# Side-chain swaps in a minibinder for a ferredoxin oxidoreductase subunit

The target is the delta subunit of 2-oxoglutarate ferredoxin oxidoreductase from Desulfurococcaceae.

Target sequence: MAHALSLISKENKKYRVNVIIDRCKECGLCINICPVKVLSKSGILNKNGYRPPDPVNIEKCIGCRLCEYSCPDFAIFVEGVGK

Starting minibinder: PSREERKAIMRRHTEAMAKVYEKMDPFVGEMLREMLEHPKFEEALDQKVDQMSDEEVLLVEEAAEEAEQNPSPELIRKHLIAMMFMFELYALLN

Folding the sequences together gives this model.
Amino acid sequence: MAHALSLISKENKKYRVNVIIDRCKECGLCINICPVKVLSKSGILNKNGYRPPDPVNIEKCIGCRLCEYSCPDFAIFVEGVGK
Amino acid sequence: PSREERKAIMRRHTEAMAKVYEKMDPFVGEMLREMLEHPKFEEALDQKVDQMSDEEVLLVEEAAEEAEQNPSPELIRKHLIAMMFMFELYALLN
Repeated sequence: MAHALSLISKENKKYRVNVIIDRCKECGLCINICPVKVLSKSGILNKNGYRPPDPVNIEKCIGCRLCEYSCPDFAIFVEGVGK
Repeated sequence: PSREERKAIMRRHTEAMAKVYEKMDPFVGEMLREMLEHPKFEEALDQKVDQMSDEEVLLVEEAAEEAEQNPSPELIRKHLIAMMFMFELYALLN
């Protein structure tokens, strides 16, 4: 079996937000810092009992990457979409 | 601080952070420069500072002063609340 990170991943036309599920420790910083409220607490429990964020309003994402910069556990990152 | 002083603080912070981003994330740096030149930028400033407390404006002022004096990418993580207010200005324009 190939080793893969379990991700929550959503994209709009310009940006993709990726959450590395098992790195998250549910600090809530990314949810609170997002200026356009893309993220909310997911319904998934990761292996350590934490609920990672879910980009439920991905269409609002402006690519500022504050969520990525705020995360002390490096569990969330933003990338450009080539399309 | 007066309304005009609040707006000036927000503008100072945005200008300083645009320079920081130019070296570390050119797409965000360009986005901030476009915001500063947007024809409705002054209207967005009016709306944003009307929503902010004195304490919130002071947080941005501290961030702006540090960004002008000692620019570095570490300021983003250090002053996340000020960064959030800056990008909320962008969101108001779009």

All structures and outcomes here are a model's predictions, and none comes from an experiment.

## Round 1

What does E88D, a shorter acid in the binder's helix 6, do to the starting design?

Prediction: Expected affinity is about the same, so the starting design remains the parent, the best design so far. E88 rests against target P35, whereas aspartate keeps no consistent contact. Elsewhere, binder F27 comes to lie against target K14.

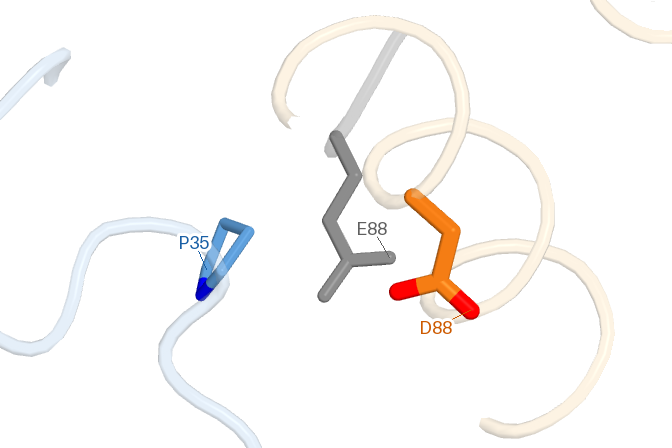
E88D beside target P35, with the old side chain in gray, the new one in orange and the target in blue. Each close-up shows one of several predicted models, with close polar atoms joined by dashes; the discussion ignores those that don't recur across predictions.

## Round 2

How does the binder fare with D25I in a loop and F87L in helix 6?

Prediction: It is less likely to bind, by the model, and both swaps are dropped. In the parent, D25 forms a salt bridge with target R65, and F87 nestles among target P35, I62, C64 and L66. Isoleucine removes the charge and leucine the ring. Either could matter, but the variant cannot be placed reliably on the target.

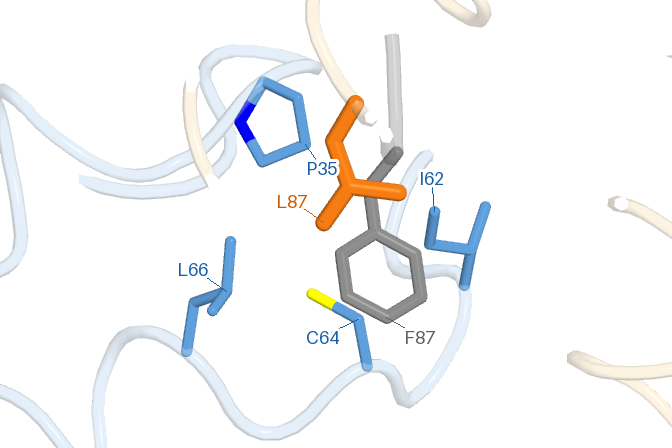
F87L with target P35, I62, C64 and L66.

## Round 3

What follows when L80F puts an aromatic ring in helix 6?

Prediction: Modelled affinity decreases, and the parent keeps L80. That leucine lies against I33 and S70, both in target helices. The variant's binding position is uncertain, so it is only an inference that the ring is too bulky for this space.

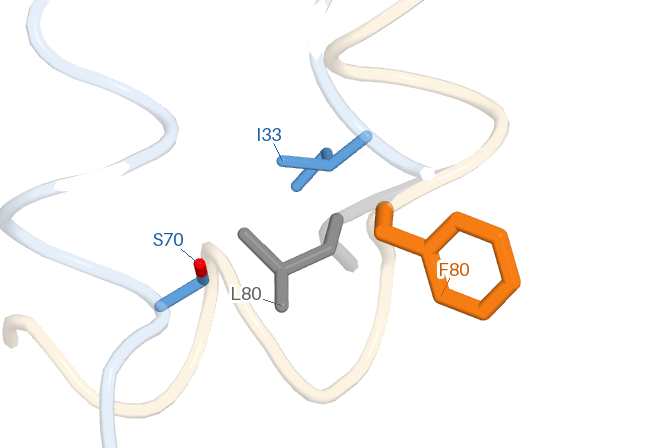
L80F with target I33 and S70.

## Round 4

What happens when F87M and Y90Q trade two rings in helix 6 for flexible side chains?

Prediction: The variant is expected to be a weaker binder and is set aside. In the parent, F87 covers a hydrophobic patch that includes target I62, which Y90 also touches. Losing both broad faces may leave that patch poorly covered, but no dependable complex emerges, and the two effects cannot be separated.

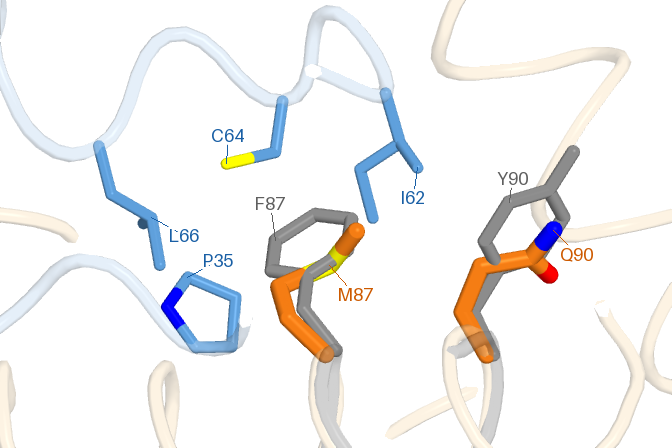
F87M and Y90Q with target P35, I62, C64 and L66.

## Round 5

Does Y90F, which removes only a hydroxyl, change the outlook?

Prediction: The two designs are about level by the score, and the parent stays. Phenylalanine meets target I62 just as tyrosine does, suggesting that the ring makes this contact and the hydroxyl adds little.

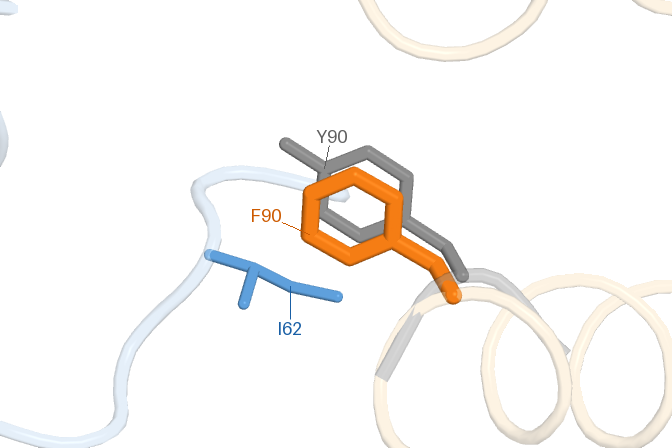
Y90F with target I62.

## Round 6

How do two aliphatic swaps, I76L in helix 5 and L80V in helix 6, work out?

Prediction: They bring a predicted loss, and neither is kept. The parent's I76 leans on target Y69, and its L80 on target I33 and S70. Valine may reach too short a distance, or leucine's branching may suit Y69 less well. With no trustworthy placement for the variant, the cause stays open.

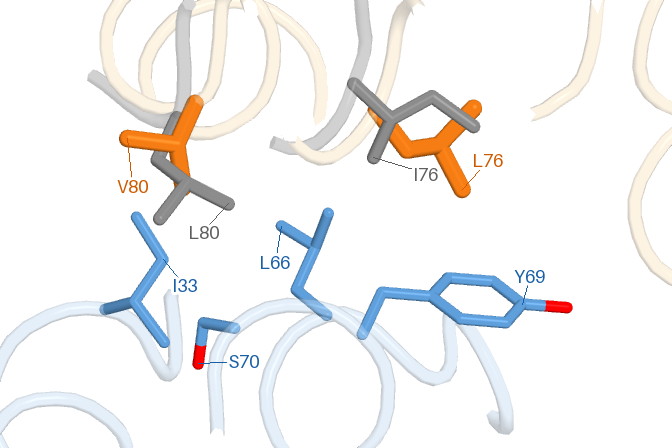
L80V and I76L with target I33, L66, Y69 and S70.

## Round 7

What comes of exchanging one ring for another with F87H?

Prediction: The variant is inferior by the score, so F87 stays. The model does not settle on a bound arrangement. Histidine is smaller and more polar than phenylalanine, and probably a poorer match for the nonpolar surface of target P35, I62, C64 and L66.

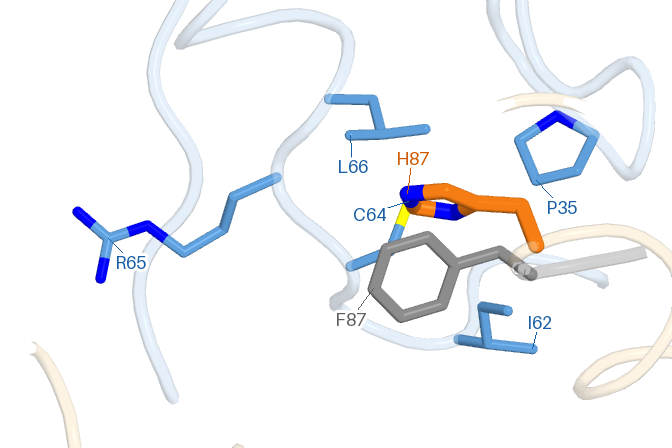
F87H laid onto the parent's pose, with target P35, I62, C64, R65 and L66.

## Round 8

What is the effect of M84Q, which brings an amide to the contact face of helix 6?

Prediction: Computed affinity increases, and this design becomes the parent. M84 makes nonpolar contact with target I33 and P35. Q84 still lies against I33 and adds hydrogen bonds to the backbone of target N32 and I33. Glutamine has a similar reach to methionine, so the benefit plausibly comes from its amide satisfying exposed backbone groups.

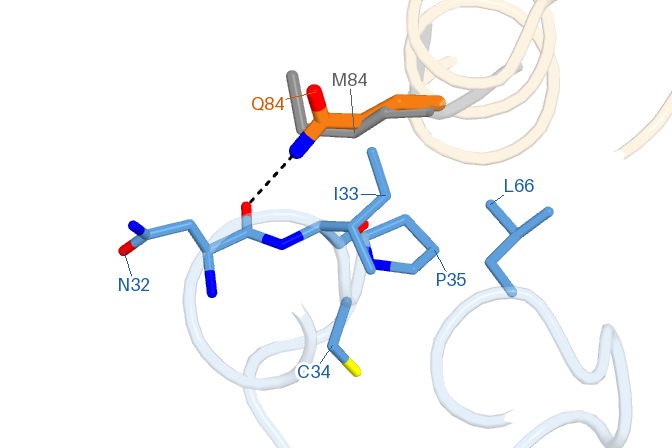
M84Q with target N32, I33, C34, P35 and L66.

## Round 9

In helix 2, what results from removing a ring with F27V and adding one with M31F?

Prediction: Binding is less likely, by the model, and the pair is discarded. M31 sits against target I62, while F31 only grazes I62 and K14. Binder position 27 stays marginal, brushing target Y15 before and both K14 and Y15 after. Looser packing at I62 may be the cost, though neither swap is tested alone.

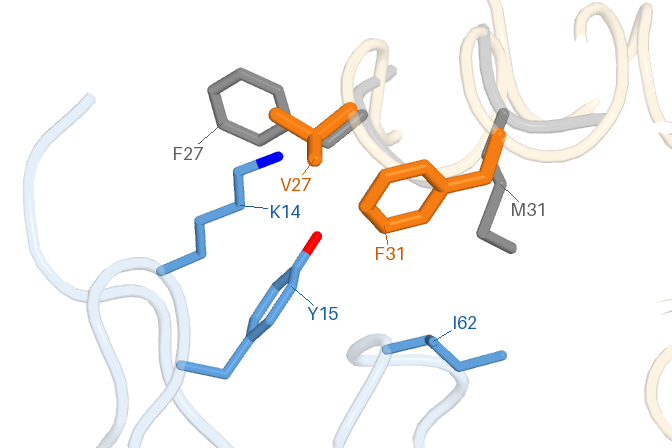
M31F and F27V with target K14, Y15 and I62.

## Round 10

Does it matter if E88Q removes a charge while keeping the side chain's length?

Prediction: Expected affinity is essentially unchanged, and the parent keeps E88. Both residues rest on target P35. New contacts appear between binder Y21 and target Y69, binder F27 and target Y15, and binder Q84 and target P35, so a busier interface need not mean a predicted gain.

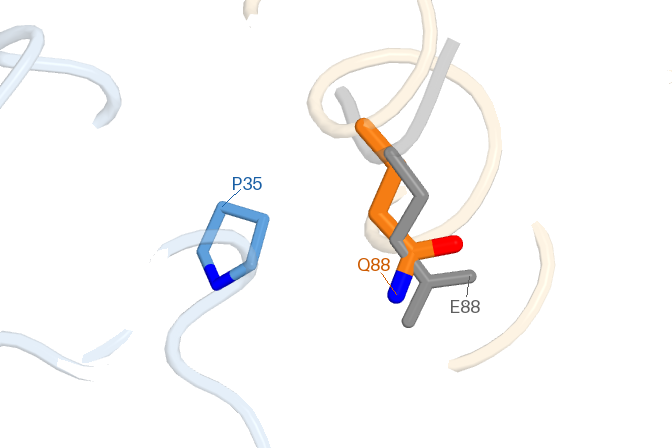
E88Q with target P35.

## Round 11

What does P73E, an acid in place of a proline in helix 5, do?

Prediction: The variant is about as likely to bind, by the model, and is not adopted. Neither residue has a lasting contact with the target, which fits a position outside the interface.

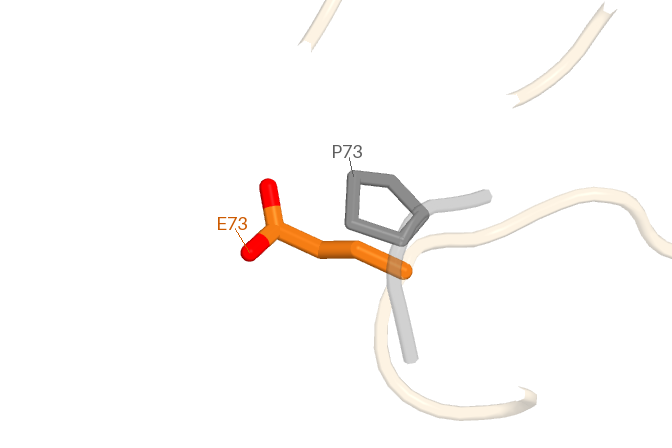
P73E, with no target residue near enough to be drawn.

## Round 12

How does the design respond when L80I moves a side-chain branch?

Prediction: It roughly ties with the parent by the score, so leucine stays. In this parent L80 contacts target S70, while I80 contacts target I33 and L66. Taken with rounds 3 and 6, this suggests that the site accepts a different shape if the side chain remains aliphatic and of the same size.

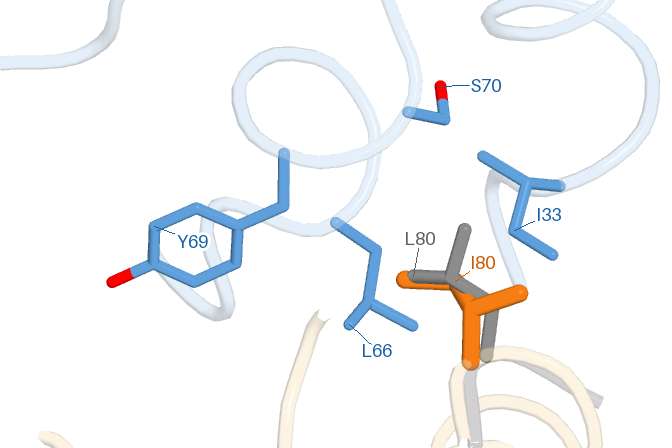
L80I with target I33, L66, Y69 and S70.

## Round 13

What does F87L do alone, now that the parent carries Q84?

Prediction: The result is expected to be a weaker binder, and F87 is retained. Leucine still meets target P35, C64 and L66 but no longer reaches I62. Hydrophobicity alone seems insufficient, since phenylalanine spans a patch that leucine only partly covers. This swap may also account for some of the predicted loss in round 2.

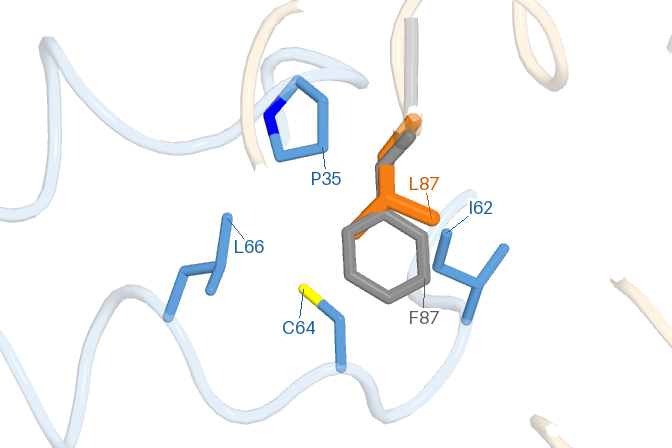
F87L with target P35, I62, C64 and L66.

## Round 14

What happens when V28M lengthens a side chain in helix 2?

Prediction: The swap gives a predicted gain and joins the parent. Valine only skims the target loop of I62, G63 and C64, whereas methionine settles against C64. Its longer, flexible chain probably closes a gap that valine leaves open.

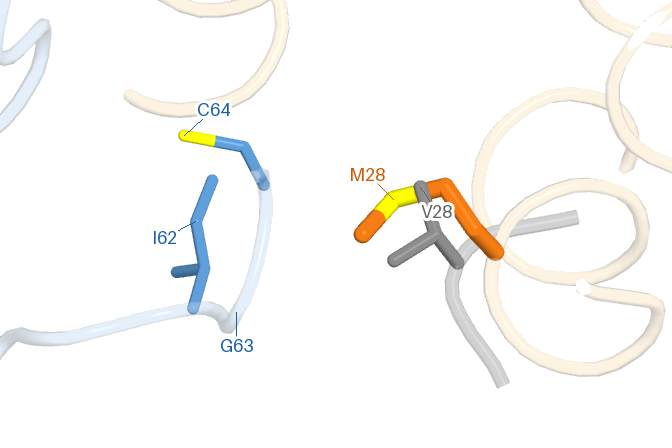
V28M with target I62, G63 and C64.

## Round 15

How does the binder fare when F27E adds an acid to helix 2 and E88Q removes one from helix 6?

Prediction: It is superior by the score, and both swaps pass into the new parent. The contacts do not explain why. E27 only brushes target Y15, as F27 does, and Q88 keeps the contact with target P35. Binder R77 even loses its hydrogen bond to the backbone of target Y69. The neutral result for E88Q in round 10 hints at F27E or the combination, but that round has a different parent.

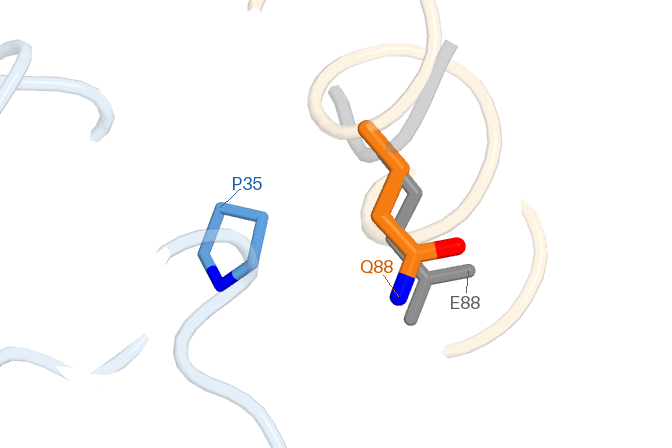
E88Q with target P35.

## Round 16

What follows from placing neighboring tyrosines in helix 6 with M83Y and Q84Y?

Prediction: Modelled affinity decreases sharply, and the parent stands. M83 lies against target L66, which Y83 hardly reaches. Y84 contacts target I33 and L66 but gives up glutamine's contact with P35 and its hydrogen bonds to the N32 and I33 backbone. Binder Q88 also leaves target P35.

Binder Y21 gains packing and a backbone hydrogen bond at target C64, and binder M28 reaches target G63, but these do not compensate. The bulky rings may shift the binder, though their separate roles are unknown.

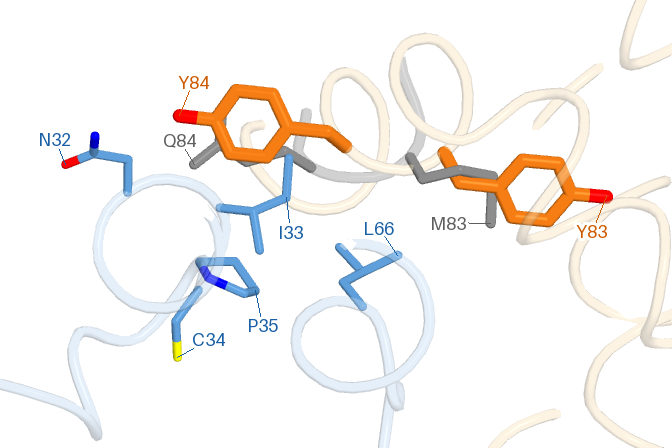
Q84Y and M83Y with target N32, I33, C34, P35 and L66.

## Round 17

What is the effect of two smaller side chains, M24A in helix 1 and L80T in helix 6?

Prediction: There is a large predicted loss, and neither swap is kept. M24's faint contact with target Y69 disappears with alanine. T80 retains leucine's contact with target I33 but loses S70. A short, polar side chain at 80 is a plausible cause, consistent with round 6, but M24A may contribute too.

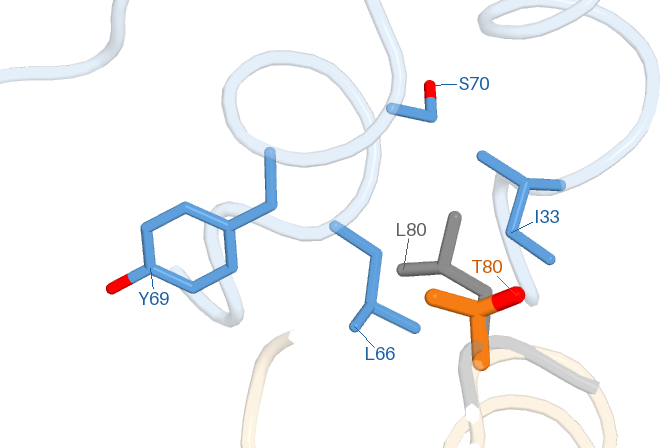
L80T with target I33, L66, Y69 and S70.

## The final design

The best design is the parent from round 15, carrying F27E, V28M, M84Q and E88Q. It is expected to be a far stronger binder than the starting design, and its interface is modelled with confidence.

Final sequence: PSREERKAIMRRHTEAMAKVYEKMDPEMGEMLREMLEHPKFEEALDQKVDQMSDEEVLLVEEAAEEAEQNPSPELIRKHLIAMQFMFQLYALLN

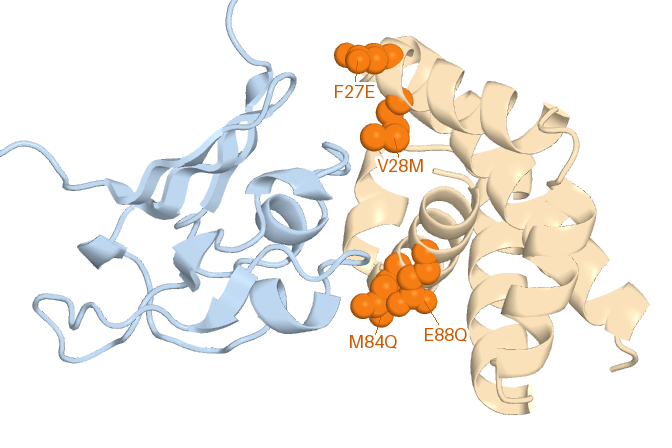
The whole final complex, with the target in pale blue, the binder in pale orange and the side chains that differ from the start as orange spheres.

## What this target wants from a binder

The predictions favor a mostly hydrophobic face on binder helix 6. At position 87 they prefer phenylalanine, which spans target P35, I62, C64 and L66. Position 80 suits leucine or isoleucine near target I33, and position 90 accepts tyrosine or phenylalanine against target I62. Beside M83, which covers target L66, they favor glutamine at 84 to hydrogen-bond with the backbone of target N32 and I33.

Around this core, methionine is preferred to valine at binder position 28, where it reaches target C64, while binder I76 and R77 rest against target Y69. Binder positions 73 and 88 tolerate the swaps tried, and E27 is favored together with Q88 for reasons that remain unclear.

The predictions argue against leucine or histidine at 87 and phenylalanine at 80. On the less certain evidence of paired swaps, they also discourage short side chains at 80, tyrosines at 83 and 84, and V27 combined with F31.